User: A phenylalanine surrounded by leucines, with charged residues farther out, marks this helical site on a TerB family tellurite resistance protein from Chromatiales. How does a 63-residue minibinder engage it?

Target: MLNAITNFFDRHVRSQPADDESTHLRRIKVATAALMVELSRVDDAVTDDEKGLIERQLKLRFDLSEAEAAELIGAANSELDDSSCLYEFTRLVNENLSAQERVEVIELLWGVALADQVLDSYEEHIIRRIADLLYVSHSDFIRTKLKVIGQ

Starting binder: DDDDDEEFERFLRRLFKRASRRLREAYRRRDDGDGDDADREIMRALLQILVLALAMWLFRKSQ

Structure prediction before any mutation:
Amino acid sequence: MLNAITNFFDRHVRSQPADDESTHLRRIKVATAALMVELSRVDDAVTDDEKGLIERQLKLRFDLSEAEAAELIGAANSELDDSSCLYEFTRLVNENLSAQERVEVIELLWGVALADQVLDSYEEHIIRRIADLLYVSHSDFIRTKLKVIGQ
Amino acid sequence: DDDDDEEFERFLRRLFKRASRRLREAYRRRDDGDGDDADREIMRALLQILVLALAMWLFRKSQ
Repeated sequence: MLNAITNFFDRHVRSQPADDESTHLRRIKVATAALMVELSRVDDAVTDDEKGLIERQLKLRFDLSEAEAAELIGAANSELDDSSCLYEFTRLVNENLSAQERVEVIELLWGVALADQVLDSYEEHIIRRIADLLYVSHSDFIRTKLKVIGQ
Repeated sequence: DDDDDEEFERFLRRLFKRASRRLREAYRRRDDGDGDDADREIMRALLQILVLALAMWLFRKSQ
């Protein structure tokens, strides 16, 4: 289950020396790119042009080599178990992002949800679910919301 | 370059909003009694949202 994507993580993320923040950041970049490609391929609402945009922008913005990009495309053809993938990616994020960086992700989610100045009650619920997965405290969840509103 | 960055960020934001609506719909169907299919869709939408959040965060770190 998820063996191709898990093997990709093991070959490119866990086997690399992990002594500094640039190595942790690369682990998250590679994993995020792999899942974006896989999720876009299985999503009927994503057009072929949008898939191409995603693949090109991820290679460019995450500084992936041609070998890494080609292996991402190969790994993304495997079957995806959504619940197993969610827990595995959540664990990878928590292992490679600091507590403050995880708070930054929540603040960014508030920024996206409030960009049109109308907060949907389900969007607040969604951000709470993500904050729980990332072990962001309730006080930081509220503080980041208020910070974005005050902007 | 700056315009390209803004365009890609707006694209990621659009994908996030789409995934958020899917999660909302999945919760609604769970409440209506389609529990097994709705649970899978909830997990898929949460994964999509988390992945997009990390992509947007990483994009900002790379600037």

Advisor: That phenylalanine is the target's F89. The binder's second helix lays L47, L50, V51 and L54 against it, while its first helix adds aromatic contacts and salt bridges. All structures and effects here come from computation, not from experiment.

User: What does R18->F/R24->E/L47->W/Q48->W do?

Advisor: The modelled interaction gets weaker. Binder W47 reaches target L35 and L80 but leaves F89, and W48 spreads from target L39 to S40 and V46. In the first helix, F18 still meets target A45, while E24 cannot keep the arginine's salt bridge to target D120. Crowding by neighboring tryptophans may contribute, but no mutation is isolated.

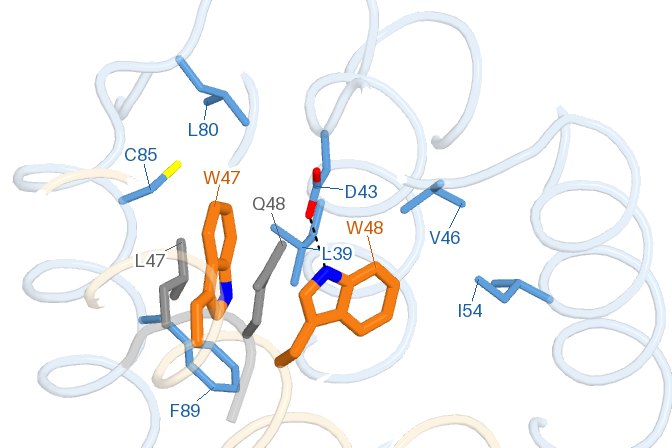
L47->W and Q48->W near target L39, D43, L80 and F89, with old side chains gray, new ones orange and target residues blue. Each close-up shows one of several predicted models, with close polar atoms joined by dashes; some don't hold up in repeat predictions, and the text doesn't count them.

User: And R22->F?

Advisor: It is predicted to be neutral. The first-helix arginine forms a salt bridge with D43 in a target loop, whereas phenylalanine finds no lasting partner. That bridge seems to contribute little.

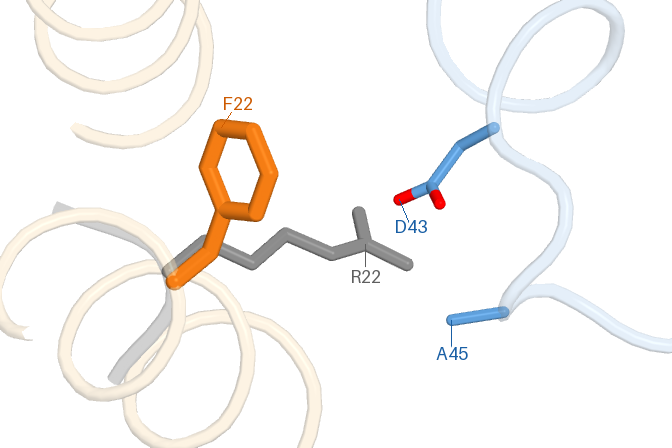
R22->F with target D43 and A45.

User: How does L23->W fare?

Advisor: The calculation shows no real preference. Leucine rests against target I126, and tryptophan extends to Y122, H125 and R129 as well. Binder I49 meanwhile loses target I130, so the extra coverage may be offset elsewhere.

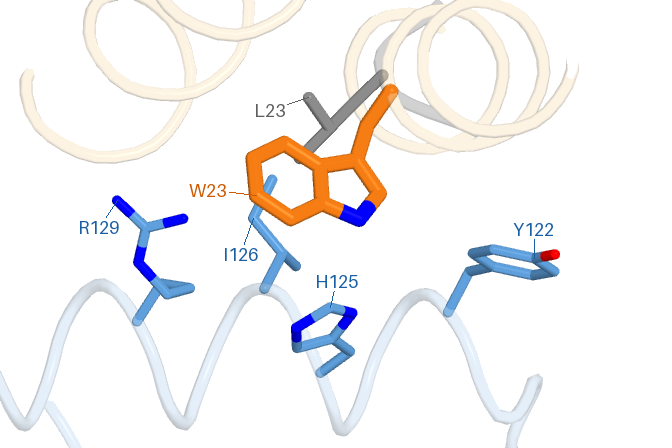
L23->W with target Y122, H125, I126 and R129.

User: What about reversing a charge with R60->E?

Advisor: The predicted effect is negligible. Near the end of the second helix, arginine lies against target L108, which the shorter glutamate only grazes. Binder K61 gains a salt bridge to target E104, perhaps compensating. The running best is still the starting design.

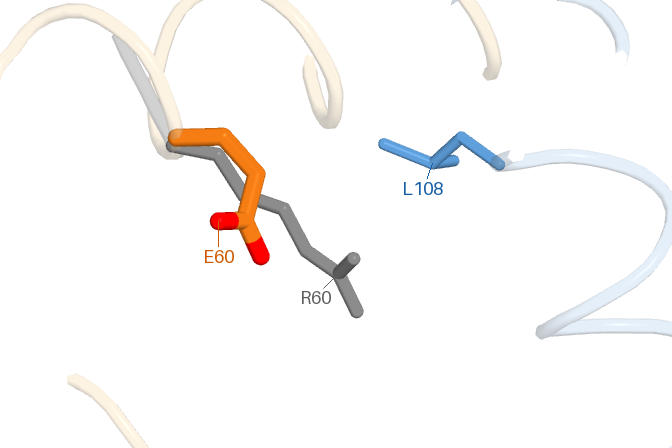
R60->E beside target L108.

User: What happens with K17->M/R24->L/L47->F/W57->N?

Advisor: This candidate is a far poorer predicted binder. Its placement on the target is too uncertain to describe new contacts. The mutations remove the charges pairing binder K17 with target E123 and binder R24 with target D120, and enlarge position 47 beside target F89. They also remove binder W57, which nestles among target L25, L97 and V105 and hydrogen bonds to E104. Any of these could matter.

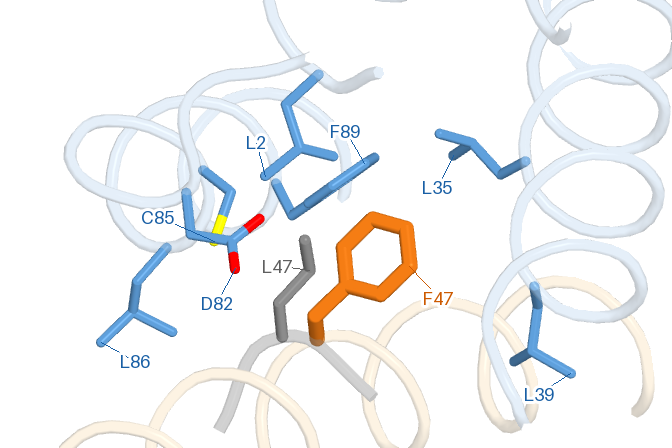
L47->F with target L35, L39, C85, L86 and F89.

User: And D4->Y/R24->Y/A53->F/L58->V?

Advisor: The calculation disfavors it. Binder Y4 picks up target R56, and Y24 stays against target Y122 without the D120 salt bridge. In the second helix, F53 extends from target L109 to L108 and V112, but binder M56 loses L108. The smaller V58 keeps target K29 and F62 while releasing L25, I28 and T32. Underfilling that hollow is one possible cost.

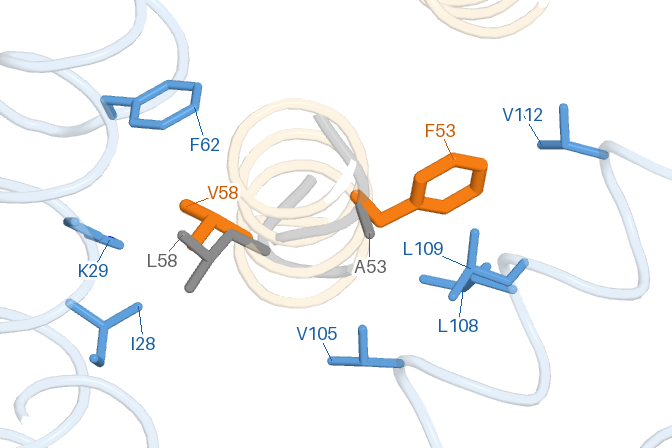
L58->V and A53->F with target I28, K29, F62, L108, L109 and V112.

User: What does L46->T do?

Advisor: The modelled interaction stays about the same. This second-helix leucine touches target L86 and R129. Threonine keeps L86 and hydrogen bonds to R129, so a polar contact apparently can replace some nonpolar packing here.

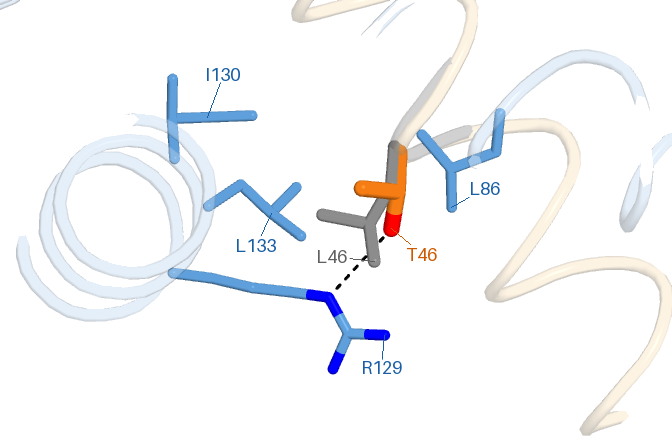
L46->T with target L86, R129, I130 and L133.

User: How about F16->Y?

Advisor: It is predicted to be beneficial, and becomes the running best. Both rings reach from the first helix to target L109 and V112, a nonpolar surface suited to an aromatic side chain. Tyrosine adds a hydroxyl but no evident new partner, so the contacts do not explain the gain.

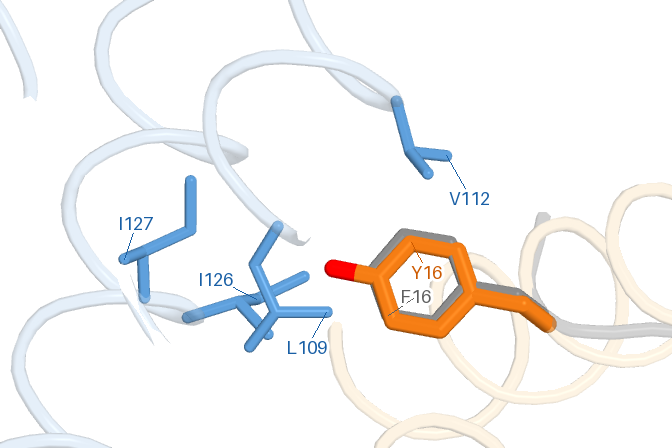
F16->Y with target L109, V112, I126 and I127.

User: On that background, what about F11->I/L23->V/L47->V/W57->K?

Advisor: The modelled interaction gets much weaker. Binder I11 loses target L53, V23 loses target Y122, and V47 gives up target L39 and C85, though it meets F89. Binder K57 forms a salt bridge with target E104 and keeps V105, but abandons L25, L97 and E101. Salt bridges from binder R18 and R22 also disappear. Shrinking several hydrophobic side chains probably loosens the fit, and both candidates lacking W57 fare very poorly, although neither isolates it.

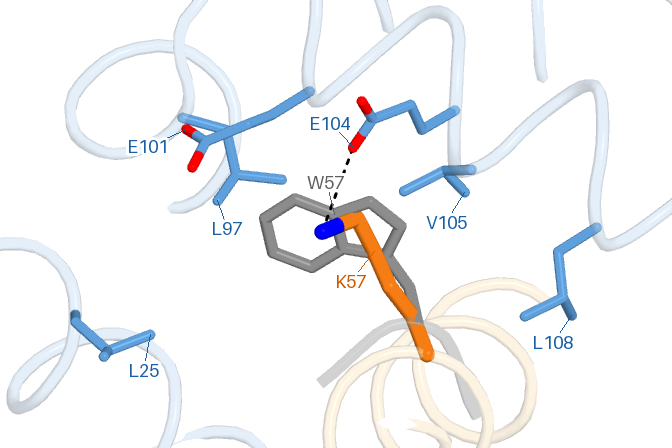
W57->K with target L25, L97, E101, E104, V105 and L108.

User: And A45->S?

Advisor: The predicted effect is neutral. Neither side chain at this second-helix position makes sustained contact with the target, which may be why a small polar group is tolerated.

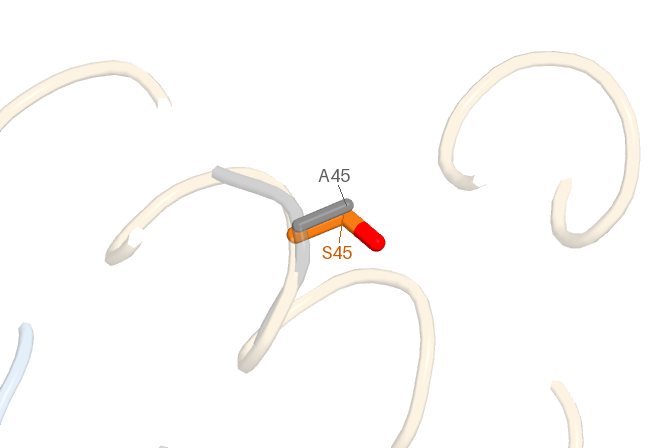
A45->S, with no target residue close enough to be drawn.

User: What comes of Y27->M?

Advisor: It is neither favored nor disfavored by the calculation. Methionine preserves the first-helix tyrosine's contacts with target Y122 and H125 but loses its hydrogen bond to R129. That bond appears dispensable.

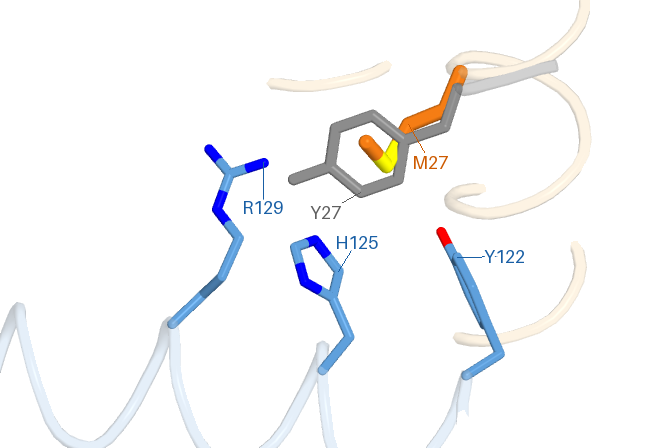
Y27->M with target Y122, H125 and R129.

User: What about S20->R?

Advisor: Predicted binding is essentially unchanged. Serine only brushes target Y122 and I126, while arginine reaches V118 and forms salt bridges with D116 and E123. Binder K17, a helical turn away, loses its own bridge to target E123, so the new charge may largely take over an existing role.

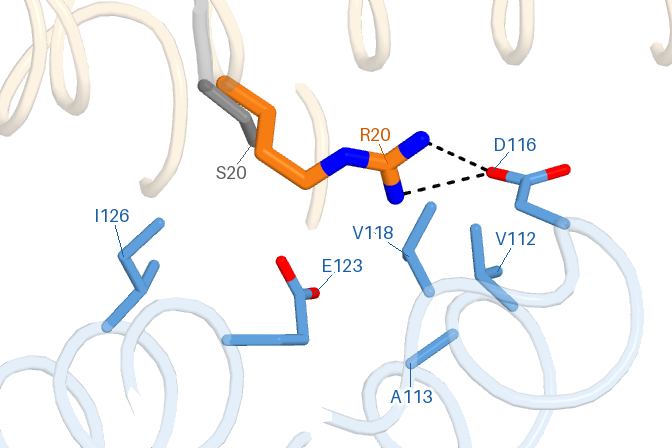
S20->R with target D116, V118, E123 and I126.

User: And S20->V/R44->A/A55->Q/R60->M?

Advisor: Together they are predicted to be neutral. Binder V20 settles against target I126, Q55 makes fuller contact with target T32 and M36, and M60 retains target L108. Binder A44 loses the arginine's salt bridge to target D82, and binder L58 slips off target F62. Gains and losses may cancel. The running best still carries only F16->Y.

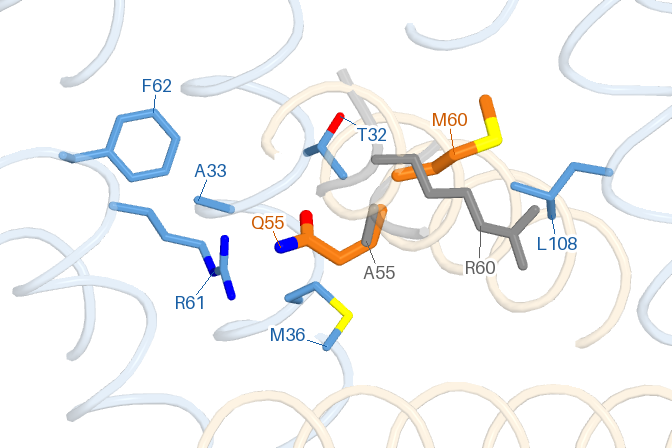
A55->Q and R60->M with target T32, M36, F62 and L108.

User: What does F8->W/R24->K/Y27->M/L46->W do?

Advisor: The predicted effect is positive, and all four mutations enter the running best. In the first helix, W8 keeps target Q57 and R61 and adds M36 and I54, placing its larger ring against nonpolar side chains. Binder W46 trades target L86 for I126 while keeping R129. Binder K24 retains target Y122 without the D120 salt bridge, and M27 hardly reaches Y122. Since Y27->M is neutral alone, the tryptophans are plausible sources of the gain, but neither is isolated.

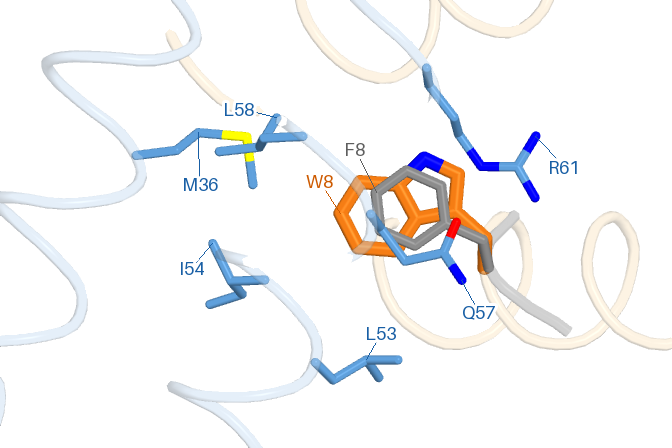
F8->W with target M36, I54, Q57 and R61.

User: How does D2->P/F11->L/L47->A/L58->F compare?

Advisor: It is predicted to be deleterious. Binder position 2 stays clear of the target, and L11 keeps the phenylalanine's partners, target E50, L53 and I54. Binder A47 holds only target L86, losing L39 and C85, while F58 keeps target I28 and K29 but loses T32 and F62. The second-helix changes look the likelier causes, with alanine perhaps too small and phenylalanine the wrong shape.

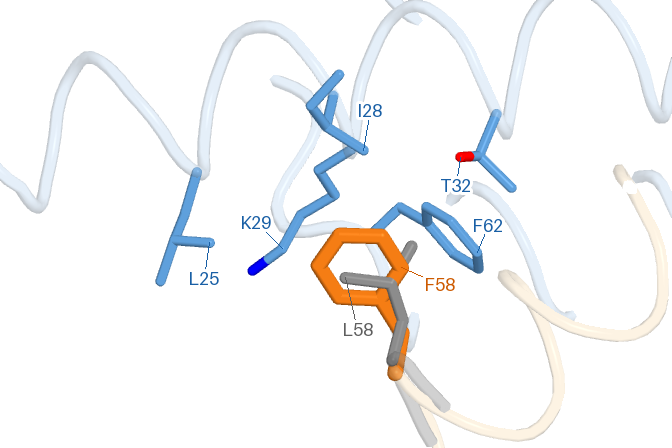
L58->F with target L25, I28, K29, T32 and F62.

User: And W8->N/R22->I/L23->H/R44->Y?

Advisor: This is a poorer predicted binder than the running best. Binder N8 keeps only target Q57, uncovering M36 and I54. Binder I22 loses the salt bridge to target D43, and H23 keeps target I126 but not Y122. Binder Y44 touches target L39 and D82 without the arginine's charge pairing. Removing R22 or R44 is tolerated in other candidates, which casts suspicion on the lost tryptophan without proving it responsible.

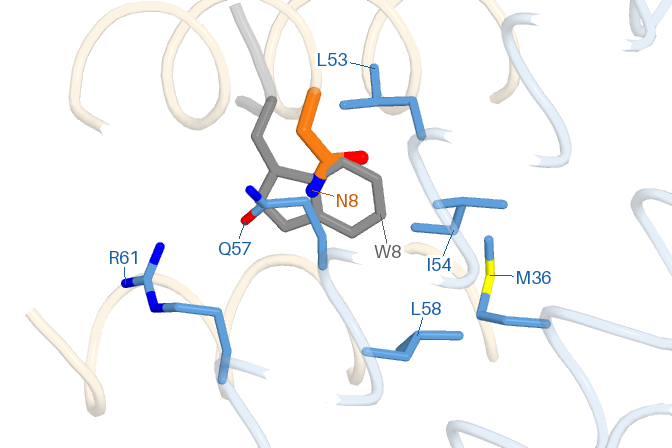
W8->N with target M36, I54, Q57 and R61.

User: Which design comes out best overall?

Advisor: The one carrying F8->W/F16->Y/R24->K/Y27->M/L46->W. It is a far better predicted binder than the start, and its interface is modelled with confidence.

Final binder: DDDDDEEWERFLRRLYKRASRRLKEAMRRRDDGDGDDADREIMRAWLQILVLALAMWLFRKSQ

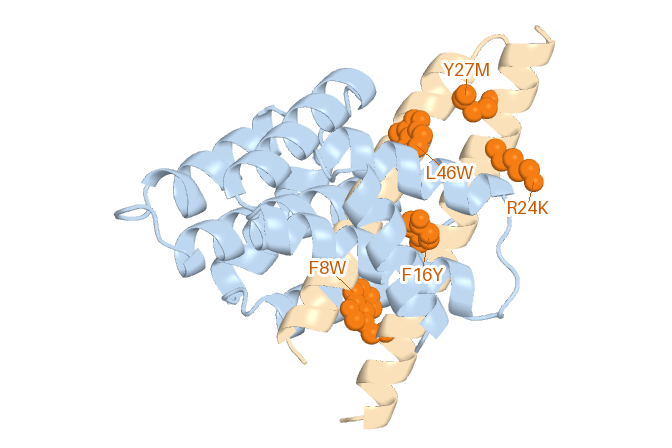
The whole final complex, with the target pale blue, the binder pale orange and side chains that differ from the start as orange spheres.

User: What does this target want from a binder?

Advisor: The predictions favor a closely fitted hydrophobic helix flanked by aromatic rings. Binder L50, V51 and L54 cover target F89 in the final model, though none is varied. Leucine looks suitable at binder 47, against target L39, C85 and L86, and at binder 58, against target I28, T32 and F62. Every candidate enlarging or shrinking either one fares worse, always alongside other mutations. With the same caveat, the calculations favor keeping binder W57, which combines nonpolar contact around target L97 and V105 with a hydrogen bond to E104.

Tyrosine at binder 16, against target L109 and V112, is the only individually demonstrated predicted gain. Tryptophans at binder 8, over target M36 and I54, and at binder 46, over target I126 and R129, are favored as part of a group.

Binder positions 20, 22, 23, 27, 45 and 60 tolerate the single substitutions tried, and neither adding nor removing a peripheral salt bridge shifts predicted binding much. The predictions argue against reshaping the central leucines or exchanging the interface tryptophans for smaller polar side chains.